# Side-chain swaps in a nanobody against a Cereibacter nucleotidyltransferase domain

The binder covered a surface of a nucleotidyltransferase domain-containing protein from Cereibacter sphaeroides: one face of a helix near the start of the chain, a loop carrying an exposed phenylalanine, and the chain's tail. All structures and changes in binding described here were computed, and none was measured.

Target sequence: QPGEDVTRMERILGERIARRKALLDRAADRVRQVARTKGVEVRFFGSYADGFLDAESDLDVLVMGNLDSQVREDIFSALERATADLDVVLDLIEAQRAPHLVEGSIP

Starting nanobody: EVQLVESGGGLVQAGGSLRLSCAASGRTLGIYAMGWFRQAPGKERTFVARIDWKDGSTYYADSVKGRFTISRDNAKNTVYLQMNSLKPEDTAIYYCAARVVISSRSAPKYWGQGTQVTVSS

Modelled complex:
Amino acid sequence: QPGEDVTRMERILGERIARRKALLDRAADRVRQVARTKGVEVRFFGSYADGFLDAESDLDVLVMGNLDSQVREDIFSALERATADLDVVLDLIEAQRAPHLVEGSIP
Amino acid sequence: EVQLVESGGGLVQAGGSLRLSCAASGRTLGIYAMGWFRQAPGKERTFVARIDWKDGSTYYADSVKGRFTISRDNAKNTVYLQMNSLKPEDTAIYYCAARVVISSRSAPKYWGQGTQVTVSS
Repeated sequence: QPGEDVTRMERILGERIARRKALLDRAADRVRQVARTKGVEVRFFGSYADGFLDAESDLDVLVMGNLDSQVREDIFSALERATADLDVVLDLIEAQRAPHLVEGSIP
Repeated sequence: EVQLVESGGGLVQAGGSLRLSCAASGRTLGIYAMGWFRQAPGKERTFVARIDWKDGSTYYADSVKGRFTISRDNAKNTVYLQMNSLKPEDTAIYYCAARVVISSRSAPKYWGQGTQVTVSS
């Protein structure tokens, strides 16, 4: 029946989204660890922050502070290395270049 | 295949209230979550509130907590956003959004056309 088919699809997709959420949580924890080591603040935006996840959601990261190009490259490289073994694409954005993204972001 | 229609926007004085509605139609059986985003002039669309369809859990952006309340009517596939204590910085186009399960692998996000809310000082 159509309602039973939708229920089955919802359960399967819900399990996939839960696994994706767990993966993104792991990536976010590593991002926070690098941020602490580098002395910068990070925040998250996008579907991870608003909870409207799907099974292929990426991790959108806002790097706070006023960064010169050498500091930026050092931080971005460290973030990418820290999550390189996870199947997660990081979308790294400097807050100073996109201040409108700060509203709605989460730590 | 899912249509979302917002209503209830308008002009209101600071401190006032508005209630937005969003009605979903079409292939609505797979609705997984519904919610609201807003876009102020010159800014990106940002999250406001979400309600999860399975258990009715609600979530809010920090900027609206305590002032806005999201609710639903499952029989009508409709969500509401009660906005109290409105401030000029709440001025934006408010968009309804839904995640709808269409397969075991996909729950695309659908958007409404938006409804303007303008809060005058």

Residues are numbered sequentially along each chain, without an antibody numbering scheme. Each mutant was made from the running best, initially the starting nanobody, and compared with it.

## 1. Arg50→Asn

The binder's Arg50, in CDR2, hydrogen-bonded to the backbone of target Asp50 and lay against Gly51 and Phe52. Predicted binding after Arg50→Asn was about the same, and the swap was not kept.

Asparagine preserved the hydrogen bond and the Phe52 contact. Binder Tyr59 now met target Asp50 and Gly51, and binder Ala61 met target Gly104, while binder Ser63 lost its hydrogen bond to target Glu103. These gains and losses may have cancelled.

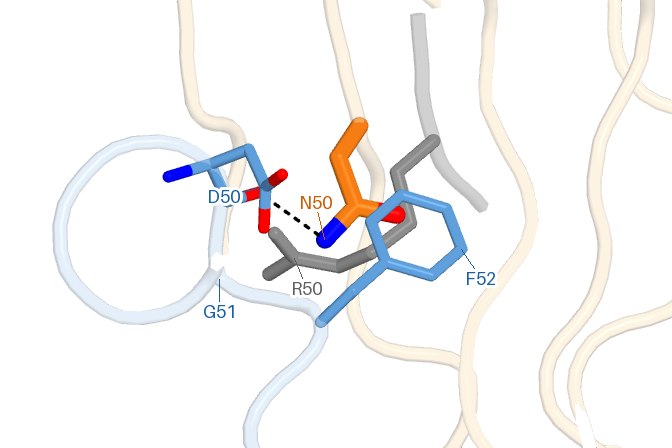
Arg50→Asn beside target Asp50, Gly51 and Phe52, with the old side chain gray, the new one orange and target residues blue. Throughout, dashed lines are the polar contacts of just the one model drawn; the text counts only contacts that most of the models share.

## 2. Arg105→Pro

The binder's Arg105, in CDR3, rested against target Arg16, bringing two positive charges close. With Arg105→Pro, binding dropped, per the model, and arginine stayed.

The mutant could not be placed reliably on the target. Proline removed the like charge, but it also restricts the backbone, and may have disturbed the hydrogen bond between neighboring Ser104 and target Arg16.

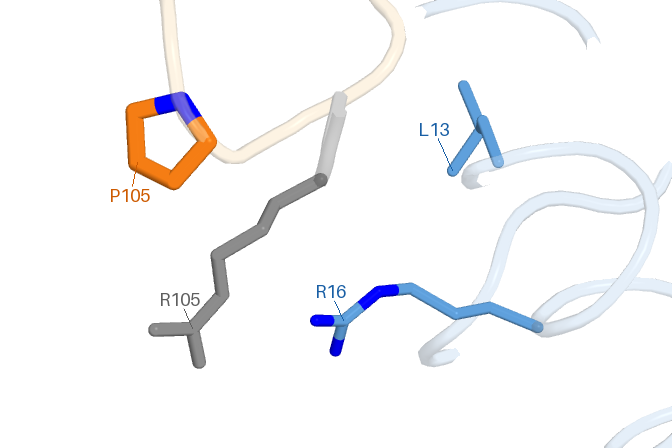
Arg105→Pro overlaid on the earlier pose, with target Leu13 and Arg16.

## 3. Arg50→Phe

This swap put an aromatic ring where binder Arg50 touched target Gly51 and Phe52 and bonded to the Asp50 backbone. It likely made a looser binder than the running best and was set aside.

No dependable pose emerged. Arginine and asparagine could both donate a side-chain hydrogen bond, whereas phenylalanine cannot, which may explain the loss.

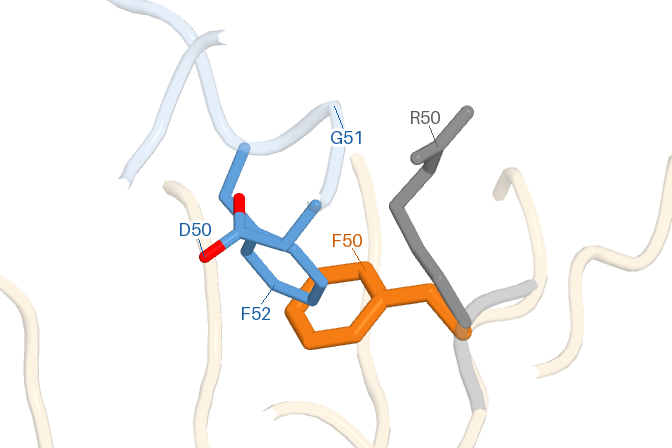
Arg50→Phe overlaid on the earlier pose, with target Asp50, Gly51 and Phe52.

## 4. Tyr32→Gly/Ser106→Thr

The binder's Tyr32, in CDR1, leaned on target Ile17, and Ser106, in CDR3, grazed target Leu13. In the prediction, the double mutant underperformed the running best and was dropped.

Its position on the target was uncertain. Glycine may have loosened CDR1, or threonine's branch may have crowded CDR3, but the two effects could not be separated.

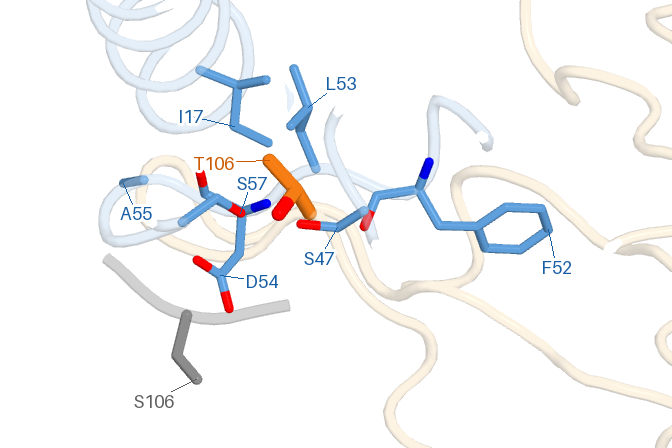
The Ser106→Thr swap overlaid on the earlier pose, with target residues including Ile17, Phe52, Leu53 and Asp54.

## 5. Ser103→Pro

The binder's Ser103, in CDR3, only brushed Met9 and Leu13 on the target helix. Relative to the running best, Ser103→Pro probably bound worse, so serine remained.

The model did not settle on a binding arrangement. So light a contact hardly explained the result; proline may instead have bent the loop away from a shape that suited the helix.

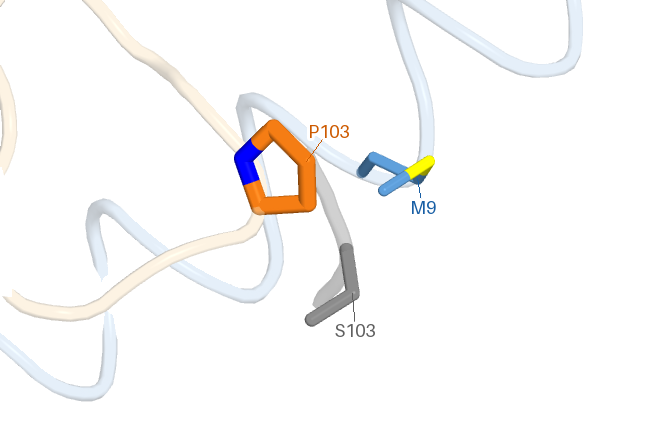
Ser103→Pro with target Met9.

## 6. Ser104→Gly/Ser106→Glu

The binder's Ser104 touched target Ile12 and made a backbone hydrogen bond to Arg16, while Ser106 skimmed target Leu13. On this prediction, the pair would make binding weaker, and neither swap was kept.

There was no trustworthy pose to inspect. Added flexibility from glycine and a negative charge near the hydrophobic Leu13 were both plausible causes.

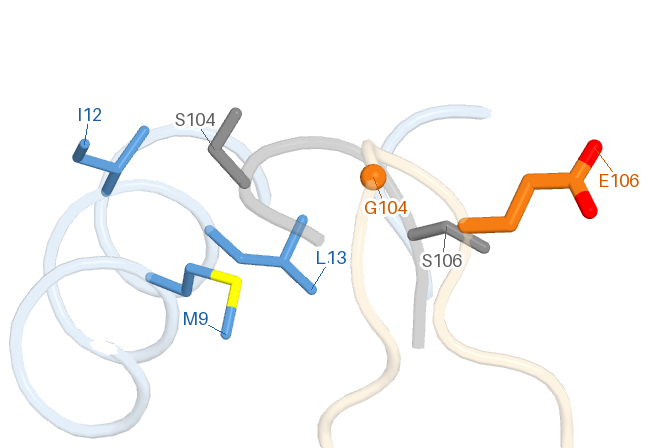
Ser104→Gly/Ser106→Glu overlaid on the earlier pose, with target Met9, Ile12 and Leu13.

## 7. Tyr32→Leu

Here the binder's Tyr32, lying against target Ile17, was changed alone. Predicted binding after Tyr32→Leu was stronger, and this mutant became the running best.

Leucine made only glancing contact with Ile17, so the contacts did not account for the gain. A smaller hydrophobic side chain may have let CDR1 sit more comfortably along the helix.

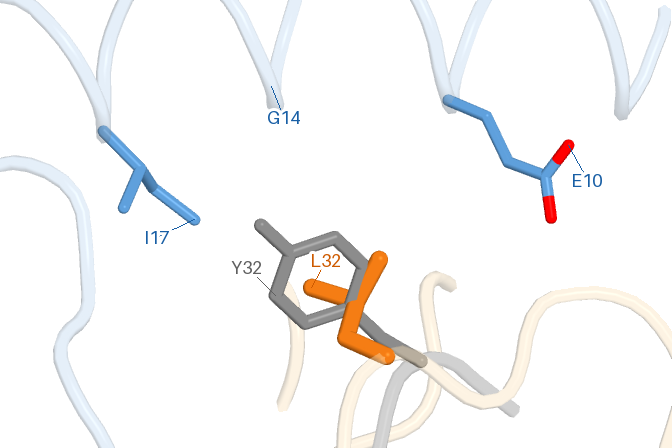
Tyr32→Leu with target Glu10, Gly14 and Ile17.

## 8. Leu29→Phe/Leu32→Val

In the binder's CDR1, Leu29 packed against target Val6 and Leu32 just reached target Ile17. With both swapped, binding fell sharply, per the model, and both leucines stayed.

The complex could not be modelled with confidence. Both replacements were hydrophobic, which pointed to shape: a rigid ring might not have fitted beside Val6, or valine, branched next to the backbone, might not have suited position 32.

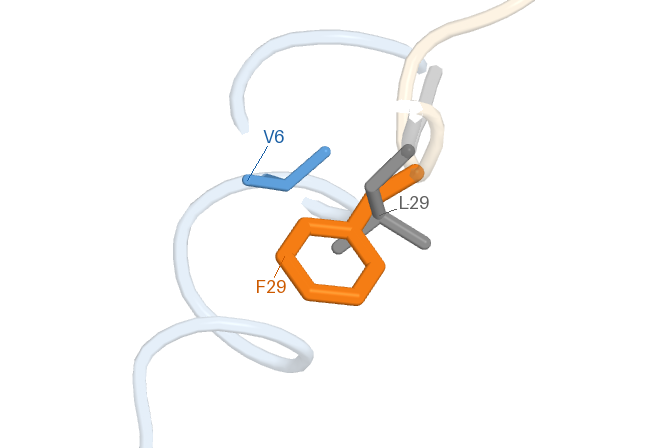
The Leu29→Phe swap with target Val6.

## 9. Arg99→Tyr

In the running best, the binder's CDR3 residue Arg99 lay against target Phe52 and Leu53 and hydrogen-bonded to their backbones. Arg99→Tyr likely made a much looser binder and was discarded.

No reliable pose was found. Arginine is long but can bend around its neighbors, and a stiff ring may have found no room beside Phe52.

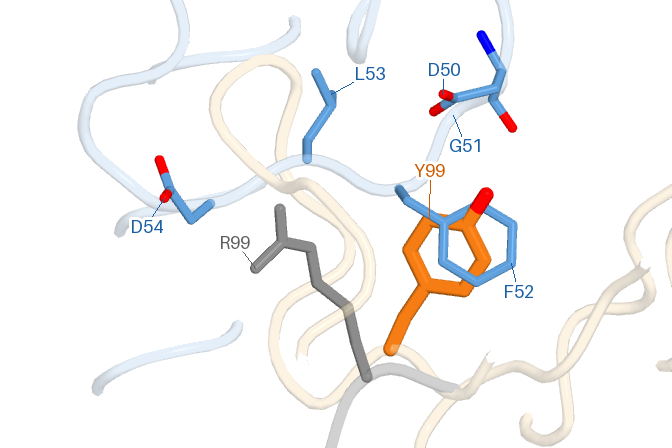
Arg99→Tyr overlaid on the earlier pose, with the target stretch from Asp50 to Asp54.

## 10. Met34→Tyr

The binder's Met34, at the end of CDR1, had only marginal contact with target Phe52. Assessed in the model, Met34→Tyr fell far short of the running best and was not carried forward.

The binding arrangement was unresolved. This position usually points into a nanobody's core, so tyrosine may have disturbed the support beneath the binding loops.

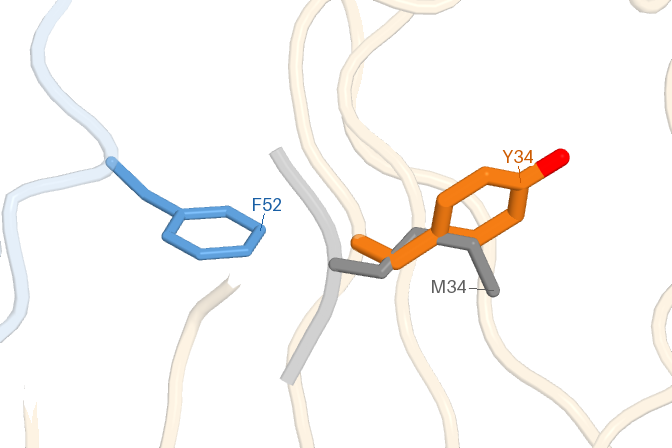
Met34→Tyr with target Phe52.

## 11. Arg99→Trp

Tryptophan replaced binder Arg99, with its packing and backbone hydrogen bonds at target Phe52 and Leu53. Relative to the running best, this mutant probably bound far worse, and arginine remained.

As with tyrosine, the nanobody had no convincing placement. The two results together suggested that the space beside the target loop could not take a large ring.

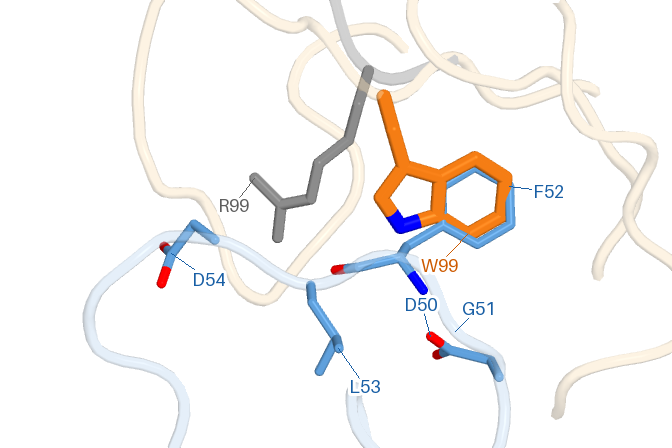
Arg99→Trp overlaid on the earlier pose, with the target stretch from Asp50 to Asp54.

## 12. Gly30→Ala

The binder's Gly30, in CDR1, made a backbone hydrogen bond to target Glu10. On this prediction, Gly30→Ala would weaken binding, so glycine was retained.

Alanine touched Glu10 but no longer made the hydrogen bond. In CDR3, Val101 lost target Met9, and Ser104 lost both target Ile12 and its bond to Arg16. A single methyl group seemed enough to shift how both loops met the helix.

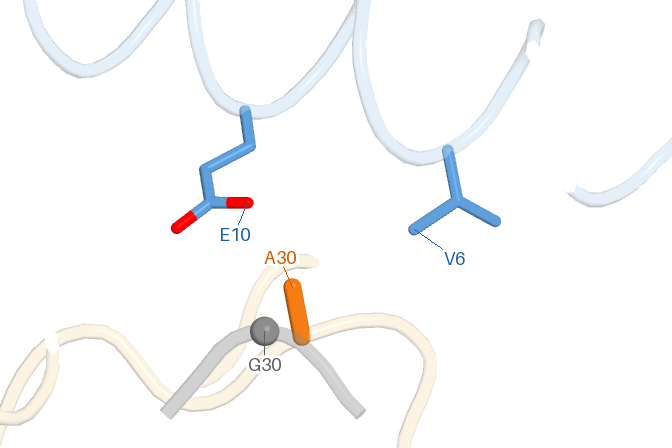
Gly30→Ala with target Val6 and Glu10.

## 13. Gly30→Ser/Leu32→Ile

These swaps altered binder Gly30, bonded through its backbone to target Glu10, and Leu32, in faint contact with target Ile17. Predicted binding after the pair was much weaker, and neither was kept.

The pose was too uncertain to read. Serine may have intruded as alanine seemed to, while isoleucine shares valine's branching next to the backbone. Either or both could have been responsible.

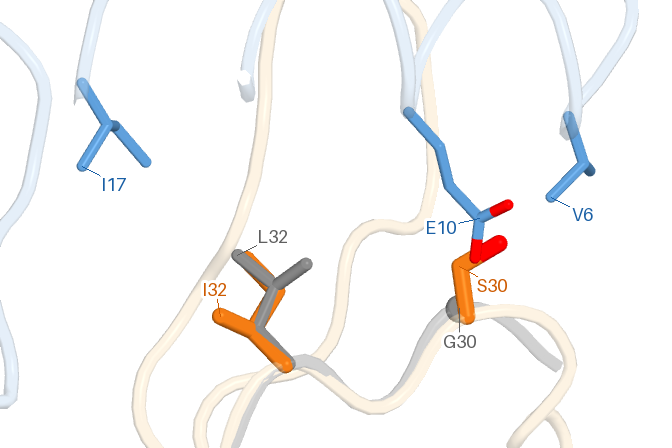
Gly30→Ser/Leu32→Ile overlaid on the earlier pose, with target Val6, Glu10 and Ile17.

## 14. Arg99→Thr

This swap put a short polar side chain where binder Arg99 packed against target Phe52 and Leu53 and bonded to their backbones. Binding held about steady, per the model, and the running best was unchanged.

Threonine kept only the packing against Phe52. Arginine's charge and hydrogen bonds therefore looked dispensable, supporting the idea that the aromatic swaps had suffered from their shape.

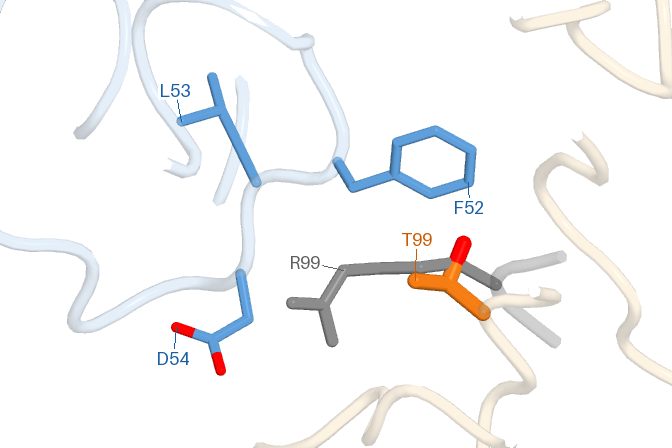
Arg99→Thr with target Phe52, Leu53 and Asp54.

## 15. Arg50→Ser

The binder's Arg50 touched target Asp50, Gly51 and Phe52 and still bonded to the Asp50 backbone. Arg50→Ser likely made a tighter binder, and it joined Leu32 in the new running best.

Serine retained the hydrogen bond and the Phe52 contact. Binder Tyr59 gained target Asp50 and Gly51, and binder Ala61 gained target Gly104; binder Arg99 lost target Leu53, and binder Arg105 stopped packing against target Arg16. A small hydrogen-bond donor may have let the framework approach more closely. However, asparagine had brought the same new contacts without a predicted gain, albeit before Leu32 was present, so those contacts were not the whole explanation.

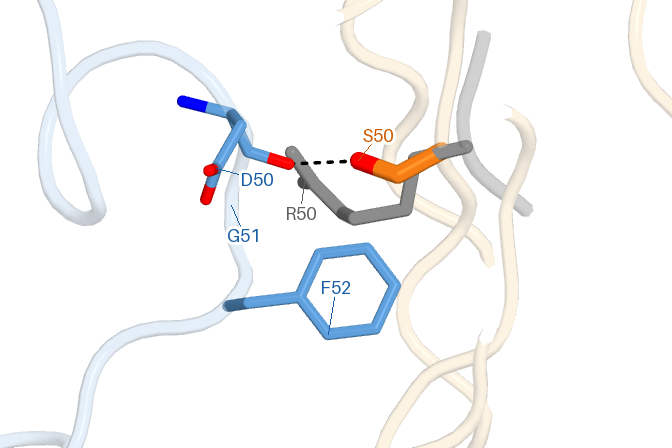
Arg50→Ser with target Asp50, Gly51 and Phe52.

## 16. Leu29→Met/Arg99→Asn

The binder's Leu29 sat against target Val6, while Arg99 touched target Phe52 and bonded to its backbone. In the prediction, the double mutant outperformed the running best and took its place.

Methionine kept the Val6 contact, and asparagine kept the Phe52 contact without the hydrogen bond. Binder Phe47 gained target Ala49, while binder Tyr59 lost target Asp50. Methionine's flexibility or asparagine's compactness may have eased the fit, but neither swap was tested alone.

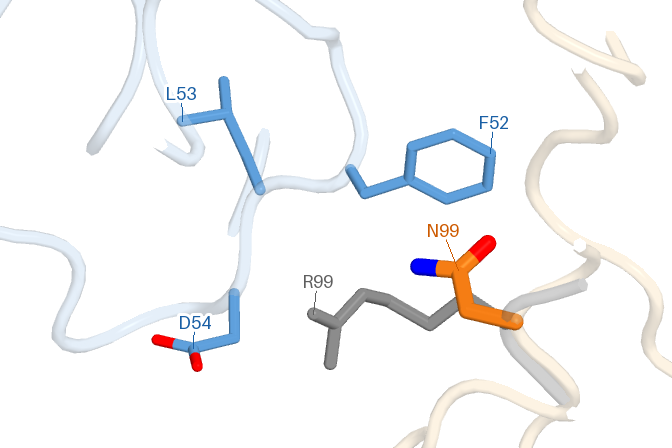
The Arg99→Asn swap with target Phe52, Leu53 and Asp54.

## 17. Gly30→Tyr/Asn99→Phe

The binder's Gly30 now only grazed target Val6 and Glu10, and Asn99 rested on target Phe52. Relative to the running best, the double mutant probably bound far worse and was rejected.

No credible pose resulted. Crowding was plausible at both sites, since even alanine at 30, and other rings at 99, had lowered predicted binding on their own.

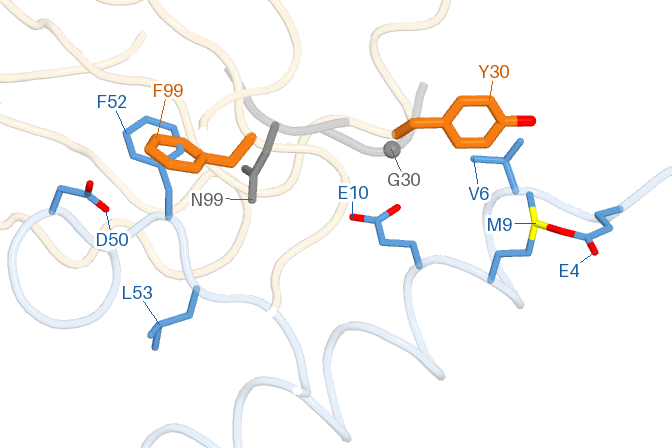
Gly30→Tyr/Asn99→Phe overlaid on the earlier pose, with target residues including Val6, Glu10 and Phe52.

## The best design and what the target favors

The best design came from mutant 16 and carried Leu29→Met/Tyr32→Leu/Arg50→Ser/Arg99→Asn. Its predicted binding was far better than that of the starting nanobody, and its interface was modelled with confidence.

Final sequence: EVQLVESGGGLVQAGGSLRLSCAASGRTMGILAMGWFRQAPGKERTFVASIDWKDGSTYYADSVKGRFTISRDNAKNTVYLQMNSLKPEDTAIYYCAANVVISSRSAPKYWGQGTQVTVSS

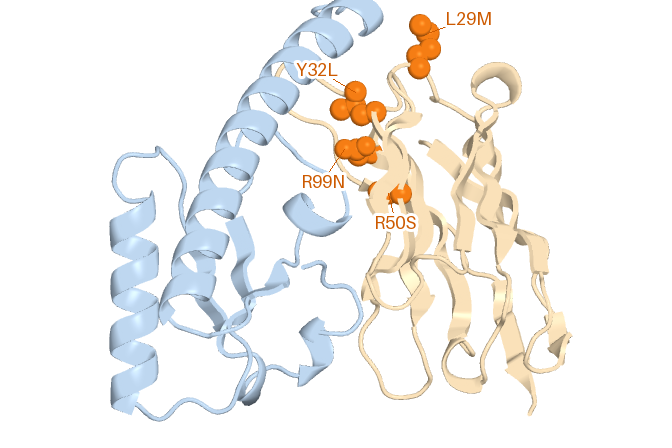
The final complex, with the target pale blue, the binder pale orange and the side chains that differ from the start as orange spheres.

Target Phe52 was the center of the modelled interface, surrounded by binder Ala33, Phe37, Ser50, Ala97, Asn99 and Lys109. Around it, the predictions favored a small polar residue at binder position 50, able to bond to the target Asp50 backbone, and accepted compact polar residues at 99. They disfavored aromatic swaps at 34, 50 and 99.

Along the target helix, binder Met29 met Val6, Leu32 now met Glu10, Val101 met Met9 and Glu10, and Ser104 met Ile12 and Arg16. The predictions favored a flexible hydrophobic side chain at 29, glycine at 30 and leucine at 32, though the alternatives to leucine other than tyrosine were tested only in pairs. They disfavored proline at 103 and 105, leaving the like charges of binder Arg105 and target Arg16 unresolved.

The framework reached the target's tail and a nearby strand. Binder Arg38 formed a salt bridge with target Glu103, while binder Asp62 formed one with target Arg43 and bonded backbone to backbone with Ser105. These positions were never varied, so their worth remained untested. Overall, the predictions favored complementary charges at that edge, modest side chains around Phe52, and no added rings or prolines in the binding loops.